# Side-chain replacements in a nanobody against RsfS

Target, the bacterial ribosomal silencing factor RsfS: MSEDFDHRVTLFLRAVTAKKAQDVVALDVRGLTSIADCFILCHGTSSRQVSAIADHVERELRKRRIRPLSVEGASEGQWVLLDYGDVVVHVFFESTRRLYDLEGLWSDAPRLPLPAARRTRAPSRRRSAAPVEPLDGQ

Starting nanobody (VHH): QVQLVETGGGLVQPGGSLKLSCAASGSISGIWAMGWYRQAPGKQRELVATMILDRPQISEDSVKGRFTISRDNAKNTVYLQMNSLKPEDTAVYYCNARDERNLLKFYWGQGTQVTVSS

This is the structural model for those sequences.
Amino acid sequence: MSEDFDHRVTLFLRAVTAKKAQDVVALDVRGLTSIADCFILCHGTSSRQVSAIADHVERELRKRRIRPLSVEGASEGQWVLLDYGDVVVHVFFESTRRLYDLEGLWSDAPRLPLPAARRTRAPSRRRSAAPVEPLDGQ
Amino acid sequence: QVQLVETGGGLVQPGGSLKLSCAASGSISGIWAMGWYRQAPGKQRELVATMILDRPQISEDSVKGRFTISRDNAKNTVYLQMNSLKPEDTAVYYCNARDERNLLKFYWGQGTQVTVSS
Repeated sequence: MSEDFDHRVTLFLRAVTAKKAQDVVALDVRGLTSIADCFILCHGTSSRQVSAIADHVERELRKRRIRPLSVEGASEGQWVLLDYGDVVVHVFFESTRRLYDLEGLWSDAPRLPLPAARRTRAPSRRRSAAPVEPLDGQ
Repeated sequence: QVQLVETGGGLVQPGGSLKLSCAASGSISGIWAMGWYRQAPGKQRELVATMILDRPQISEDSVKGRFTISRDNAKNTVYLQMNSLKPEDTAVYYCNARDERNLLKFYWGQGTQVTVSS
């Protein structure tokens, strides 16, 4: 039922979390607005970082042939809006995020889980080298 | 499409007051936030105050207590009352509007100059 939605949102969340975007939040806005299905919010600590995060997200999604319908606000670096139709990515300067408080505006929207970090702590080496290890055992 | 028209800028002495107005027209039914940014020469544009729905928000500590934002919903107009003006308030003041229903587009006015000097 919503499997395509979850997969779609996961692609975006992986793109956003692959760079140093801070405090990533995904809001499920289906049934609350007709503009999109999901808003993804994050911030950077300078206007240059905000622009860099937005550029990175675009490049990652382009690798999967996903292009935005429009991009707004990149030249100011205060609030960059990446509109992909069903998903809208908001990259804020930190103080601007707090002031506009989209999370408060959309407080009725469920938050979606973030994907696991890419650099997981692969436990060691349960397979480190070690065809040898147990060792063989298993 | 949304049009924003600012009025009320001008030259004023330190300690003086100005009231800026921003009237919105066009496809405005989805506008949920209207407010004011300012840009001093050589500086980045910064958020001063915004009215989000019916909640006023003042961004800068340096203007808290001196600036007040208010709204007339019948006229689709937002006001910035600026009291006790200081030379550091000199800037171009821009109206900004955000539309939650139209993909959260950014709308800007052309700006109005505020100059505080003796």

The site on RsfS combines helix residues (Ser47, Thr96, Leu99, Tyr100, Leu102, Leu105), strand residues (Glu72, Trp79, Leu81, His90) and loop residues (Ile35, Gly73, Glu76, Gln78, Trp106). Numbering is sequential along each chain, without an antibody scheme.

Every structure and binding outcome here is computed, and none is measured. Each candidate is built on the current lead and compared with it. The first lead is the starting nanobody, which has no reliable modelled position on the target.

## R101V/L103G

Problem: How does the nanobody fare with R101V/L103G, both in its CDR3 loop?

Solution: Computed binding goes up, and this candidate becomes the current lead. The nanobody now settles into a pose, with Val101 brushing the target's Thr33 and Ile35, and Gly103 grazing Ile35. Such light contacts hardly explain the gain. Glycine may allow a useful loop shape, but this pair of replacements cannot show which one matters.

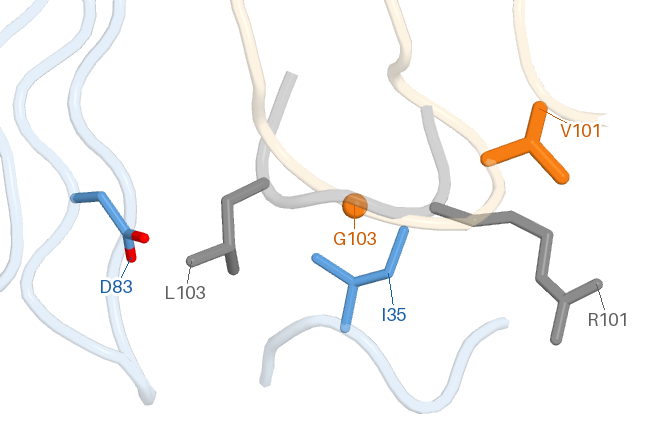
R101V/L103G near target Ile35 and Asp83, with old side chains gray, new ones orange and target residues blue. These views use one predicted model apiece and draw its polar contacts as dashes; some don't hold up in repeat predictions, and the text doesn't count them.

## G103P/F106L

Problem: What follows from G103P/F106L in CDR3?

Solution: Computed binding goes down sharply, and no dependable pose remains. In the lead, binder Gly103 grazes target Ile35, while Phe106 rests against the target's Glu72, Gly73, Trp79 and Leu81. Proline restricts the backbone and leucine removes a flat ring, so either could be responsible.

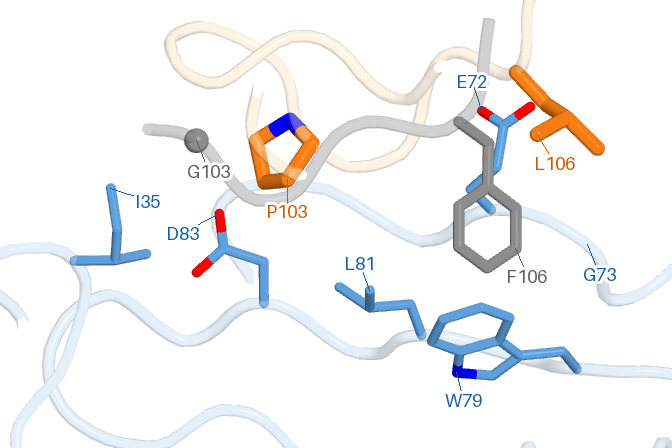
G103P/F106L with target Ile35, Glu72, Gly73, Trp79, Leu81 and Asp83.

## R98Y

Problem: What does R98Y, near the start of CDR3, do?

Solution: It sends computed binding far down. Binder Arg98 lies against target Trp79 in the lead, whereas the tyrosine candidate finds no settled position. Arginine's flexible chain and flat, charged tip suit a tryptophan ring, and a stiff, neutral aromatic probably cannot copy that fit.

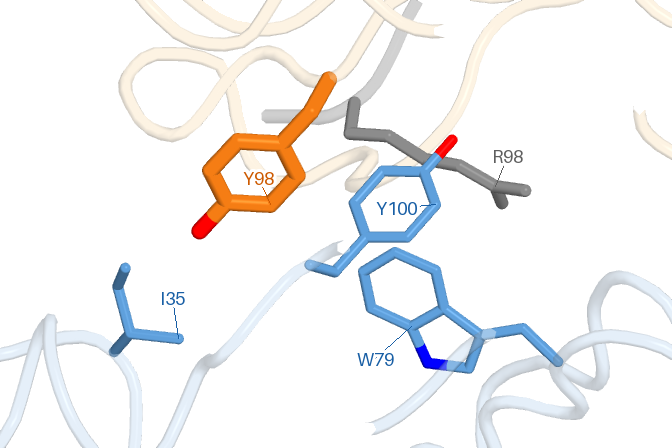
R98Y overlaid on the lead's pose, with target Ile35, Trp79 and Tyr100.

## R98G

Problem: How does R98G compare with the current lead?

Solution: Here too, computed binding goes down steeply. Glycine leaves no side chain to cover target Trp79, and the pose becomes uncertain. Since both a ring and a gap do badly, the position appears to need arginine's particular reach or chemistry.

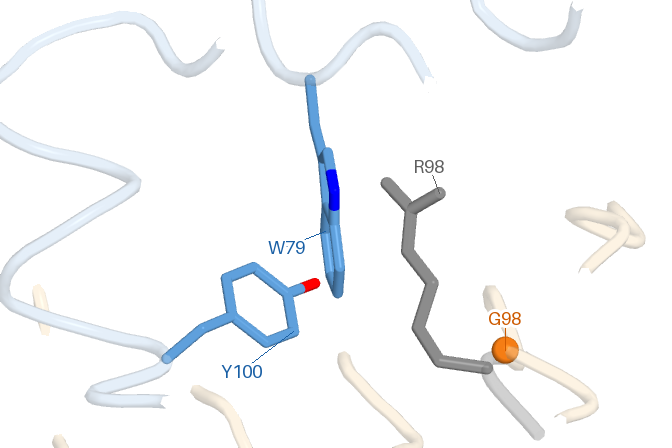
R98G with target Trp79 and Tyr100.

## T50F/L104V

Problem: What happens with T50F/L104V, in CDR2 and CDR3 respectively?

Solution: Computed binding goes down by a wide margin, with no clear docking. In the lead, binder Thr50 meets target Tyr100, and Leu104 sits on a hydrophobic patch formed by the target's Ile35, Leu81 and Val88. Phenylalanine might crowd the first spot, and valine might fall short of the second. Their effects cannot be separated.

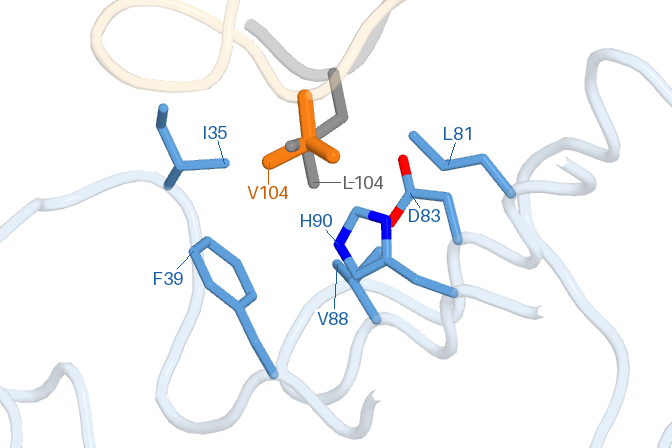
L104V with target Ile35, Phe39, Leu81, Asp83, Val88 and His90.

## F106K

Problem: Where does F106K in CDR3 leave the design?

Solution: Computed binding goes a long way down. Binder Phe106 contacts the target's Glu72, Gly73, Trp79 and Leu81, but with lysine the complex cannot be placed reliably. A positive charge might seem a good partner for Glu72. It may, however, be costly beside the nonpolar surfaces of Trp79 and Leu81.

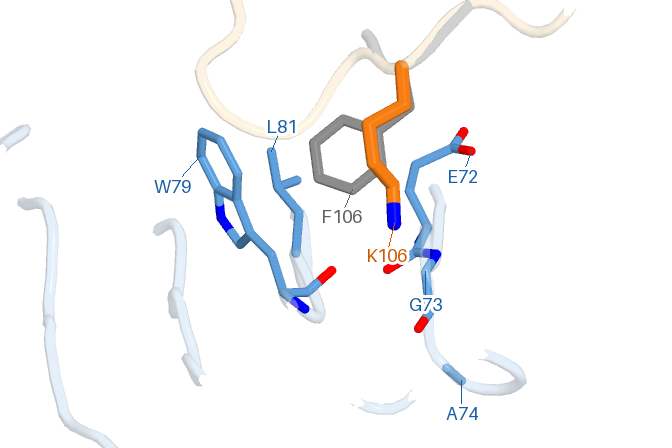
F106K overlaid on the lead's pose, with target Glu72, Gly73, Ala74, Trp79 and Leu81.

## I52F

Problem: What is the effect of I52F in CDR2?

Solution: The effect is large, and computed binding goes down. Binder Ile52 nestles against target Leu99 and Tyr100, while the phenylalanine version has no convincing pose. Both side chains are hydrophobic, so the ring's size or shape is the likelier difficulty.

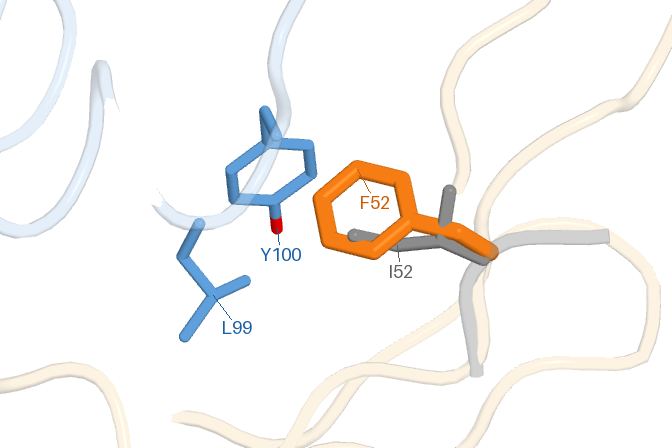
I52F overlaid on the lead's pose, with target Leu99 and Tyr100.

## R98G/F106W

Problem: How does the CDR3 pair R98G/F106W perform?

Solution: Computed binding goes down heavily, and the docking is unresolved. The lead's Arg98 and Phe106 both touch target Trp79, with Phe106 also reaching Glu72, Gly73 and Leu81. R98G alone already causes a large drop, so this candidate shows only that tryptophan at binder position 106 does not rescue it.

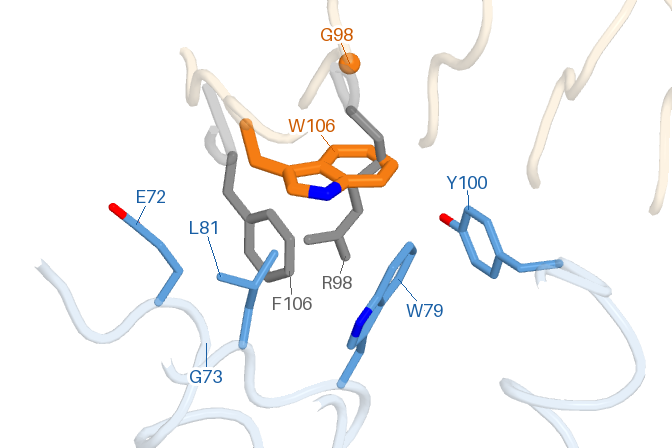
R98G/F106W overlaid on the lead's pose, with target Glu72, Gly73, Trp79, Leu81 and Tyr100.

## L104Q

Problem: What comes of L104Q in CDR3?

Solution: Computed binding goes down drastically. Binder Leu104 covers the target's Ile35, Leu81 and Val88, and the glutamine candidate has no trustworthy pose. Those target side chains offer an amide no hydrogen-bond partner, which suggests that the patch needs a nonpolar residue.

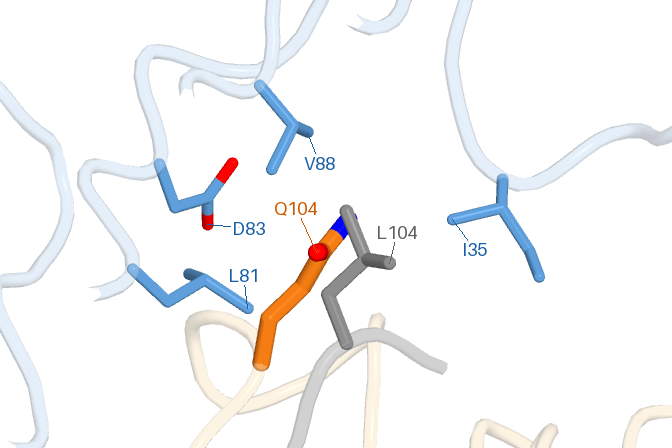
L104Q with target Ile35, Leu81, Asp83 and Val88.

## T50D/I52L

Problem: How does CDR2 respond to T50D/I52L?

Solution: With this pair, computed binding goes far down and the placement becomes unclear. Binder Thr50 and Ile52 both press on target Tyr100 in the lead, and Ile52 also meets Leu99. Aspartate could bury a charge there, while leucine shifts the side chain's branch point. Neither is tested alone.

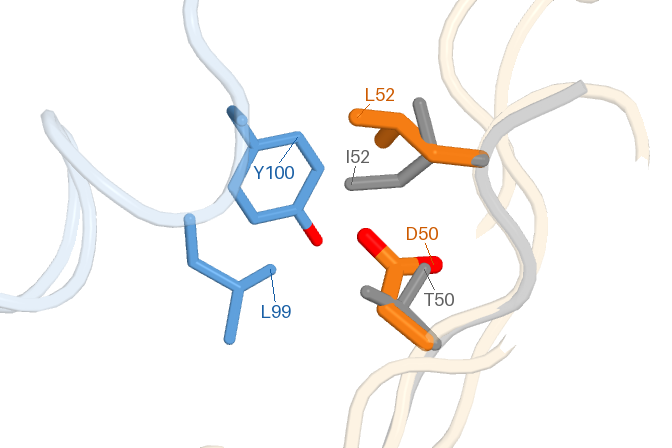
T50D/I52L overlaid on the lead's pose, with target Leu99 and Tyr100.

## F106Q

Problem: What does F106Q in CDR3 bring?

Solution: Computed binding goes up, making this the current lead. Where binder Phe106 lay against the target's Glu72, Gly73, Trp79 and Leu81, Gln106 only skims Glu72, Gly73 and Glu76. Binder Leu104 gains target His90 but leaves Ile35 and Val88, and binder Gln44 loses its hydrogen bond to the backbone of target Ser75.

The contacts do not readily explain the improvement. A neutral amide may sit comfortably at this polar edge without the charge that lysine brings. The ring is evidently dispensable.

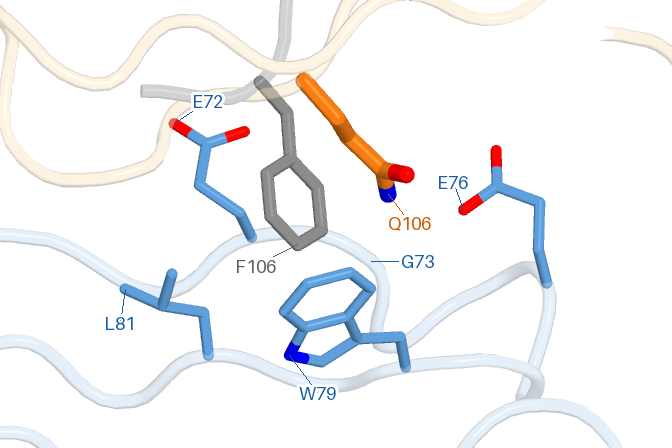
F106Q with target Glu72, Gly73, Glu76, Trp79 and Leu81.

## I52V

Problem: How does I52V in CDR2 turn out?

Solution: The replacement is carried forward, because computed binding goes up. Binder Val52 keeps the contact that isoleucine makes with target Tyr100. Elsewhere, binder Leu53 gains target Leu105, binder Glu100 gains target Trp106, and binder Leu104 gains target Phe39. Trimming one carbon may let the surfaces settle closer, consistent with the poor showing of bulky phenylalanine.

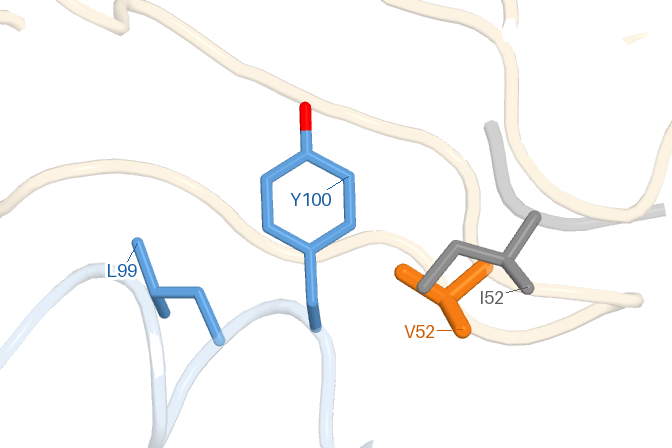
I52V with target Leu99 and Tyr100.

## Q57I

Problem: What does Q57I in CDR2 change?

Solution: Computed binding goes down severely. Binder Gln57 leans on target Leu99, yet the isoleucine candidate lacks a credible pose. A hydrophobic neighbour does not guarantee that a hydrophobic replacement will suit. Glutamine may be able to lay its flexible stem on the leucine while keeping its polar tip in water.

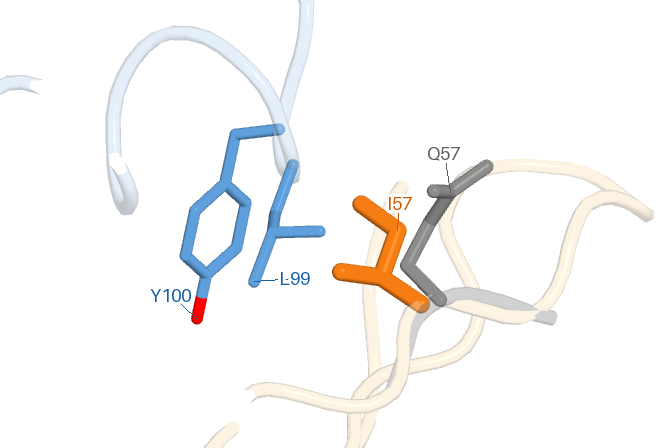
Q57I overlaid on the lead's pose, with target Leu99 and Tyr100.

## V101R

Problem: What happens when V101R restores the original arginine in CDR3?

Solution: Computed binding stays about level, and the lead keeps Val101. Either side chain merely brushes target Ile35. Binder Glu100 loses target Trp106 and binder Leu104 loses target Phe39, at little apparent cost. This hints that L103G matters more in R101V/L103G, although the surrounding sequence now differs.

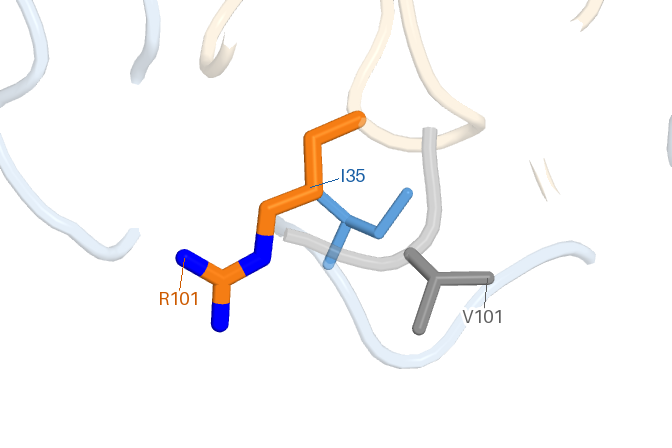
V101R beside target Ile35, with the earlier binder overlaid on the new pose.

## W32F

Problem: How does W32F in CDR1 fare?

Solution: Computed binding goes up, and the candidate takes over as the current lead. Binder Trp32 contacts the target's Trp79, Tyr100, Leu102 and Leu105. Phe32 keeps the leucines, gives up Trp79 and Tyr100, and reaches target Trp106, which binder Glu100 no longer touches. The smaller ring plausibly fits this hydrophobic corner more neatly.

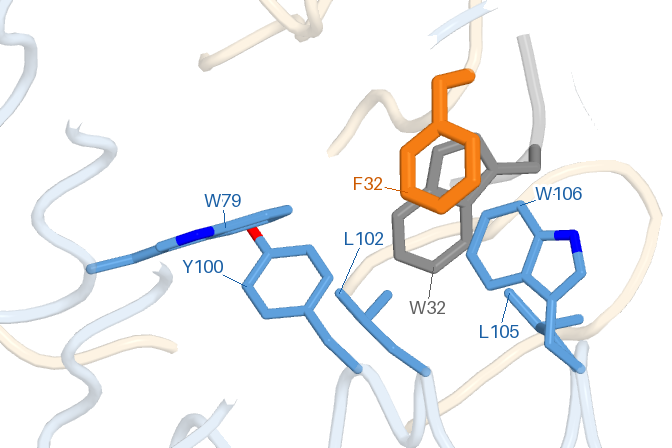
W32F with target Trp79, Tyr100, Leu102, Leu105 and Trp106.

## V101R/L104G

Problem: What results from V101R/L104G in CDR3?

Solution: A steep fall results: computed binding goes down and the pose is no longer well defined. In this lead, binder Val101 has no lasting target contact, while Leu104 lies on the target's Ile35, Trp79 and Leu81. V101R alone makes little difference in the previous lead, so the loss of leucine's nonpolar bulk is the probable cause.

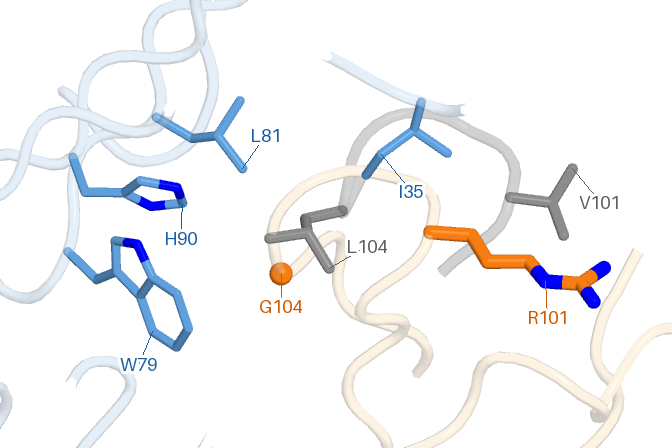
V101R/L104G with target Ile35, Trp79, Leu81 and His90.

## N102L

Problem: What does N102L do in CDR3?

Solution: Computed binding goes down, though not drastically. Neither asparagine nor leucine at binder position 102 touches the target consistently, so contacts offer no explanation. Asparagine often suits tight turns and may help to shape the loop, whereas leucine may only add exposed hydrophobic surface.

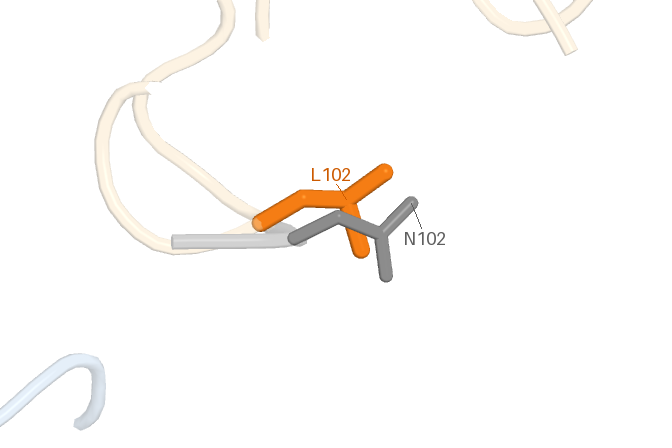
N102L, with no target residue near enough to be drawn.

## Q57Y

Problem: How does Q57Y in CDR2 compare with the lead?

Solution: Computed binding goes down greatly. Binder Gln57 rests on target Leu99, but tyrosine leaves the nanobody without a well-supported pose. Together with Q57I, this suggests that a slim, flexible polar side chain fits here better than a branched or aromatic one.

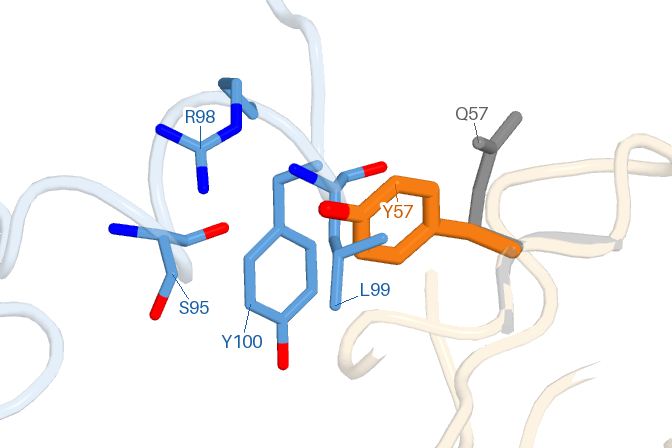
Q57Y overlaid on the lead's pose, with target Ser95, Arg98, Leu99 and Tyr100.

## The resulting design

The best design carries W32F/I52V/R101V/L103G/F106Q. Its computed binding is far above that of the starting nanobody, and its interface is predicted with moderate confidence.

Final sequence: QVQLVETGGGLVQPGGSLKLSCAASGSISGIFAMGWYRQAPGKQRELVATMVLDRPQISEDSVKGRFTISRDNAKNTVYLQMNSLKPEDTAVYYCNARDEVNGLKQYWGQGTQVTVSS

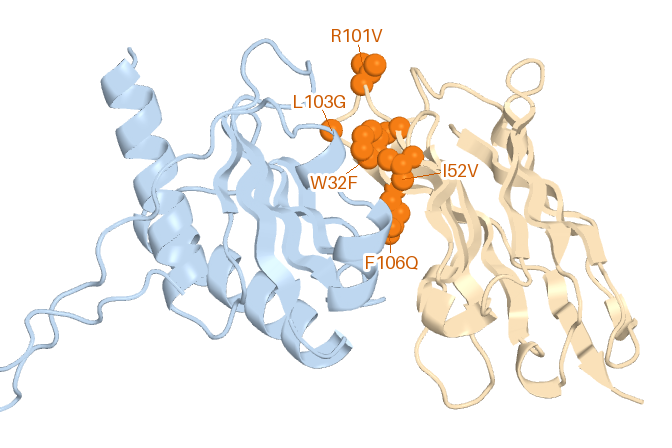
The final complex, with the target pale blue, the binder pale orange and side chains that differ from the start as orange spheres.

## What RsfS wants from a binder

The predictions favor close, modestly sized packing around target Tyr100, supplied by binder Ala33, Leu47, Thr50 and Val52. At binder position 52, valine does better than isoleucine, and phenylalanine does poorly. Nearby, the target's Leu102, Leu105 and Trp106 prefer phenylalanine to tryptophan at binder position 32, while target Leu99 is best served by binder Gln57.

Around target Trp79, the predictions favor binder Arg98, which lies on the ring and hydrogen-bonds to that residue's backbone. They also favor nonpolar Leu104 against the target's Ile35, Trp79 and Leu81. Elsewhere in CDR3, Asn102 and neutral, polar Gln106 are preferred, Gly103 is probably worth keeping, and position 101 accepts valine or arginine.

The modelled interface also relies on residues that no candidate replaces. In the framework, binder Tyr37 hydrogen-bonds to target Tyr100, Gln44 to target Ser47, Trp108 to target Glu76, and the backbone of Arg45 to target Gln78. In CDR3, binder Lys105 lies against target Glu72.

The predictions argue against replacing binder Arg98, making Leu104 polar or very small, adding bulk at positions 52 or 57, or placing lysine at 106. Extra hydrophobic surface is no assurance of a gain, since F106Q, I52V and W32F each raise computed binding with a smaller side chain.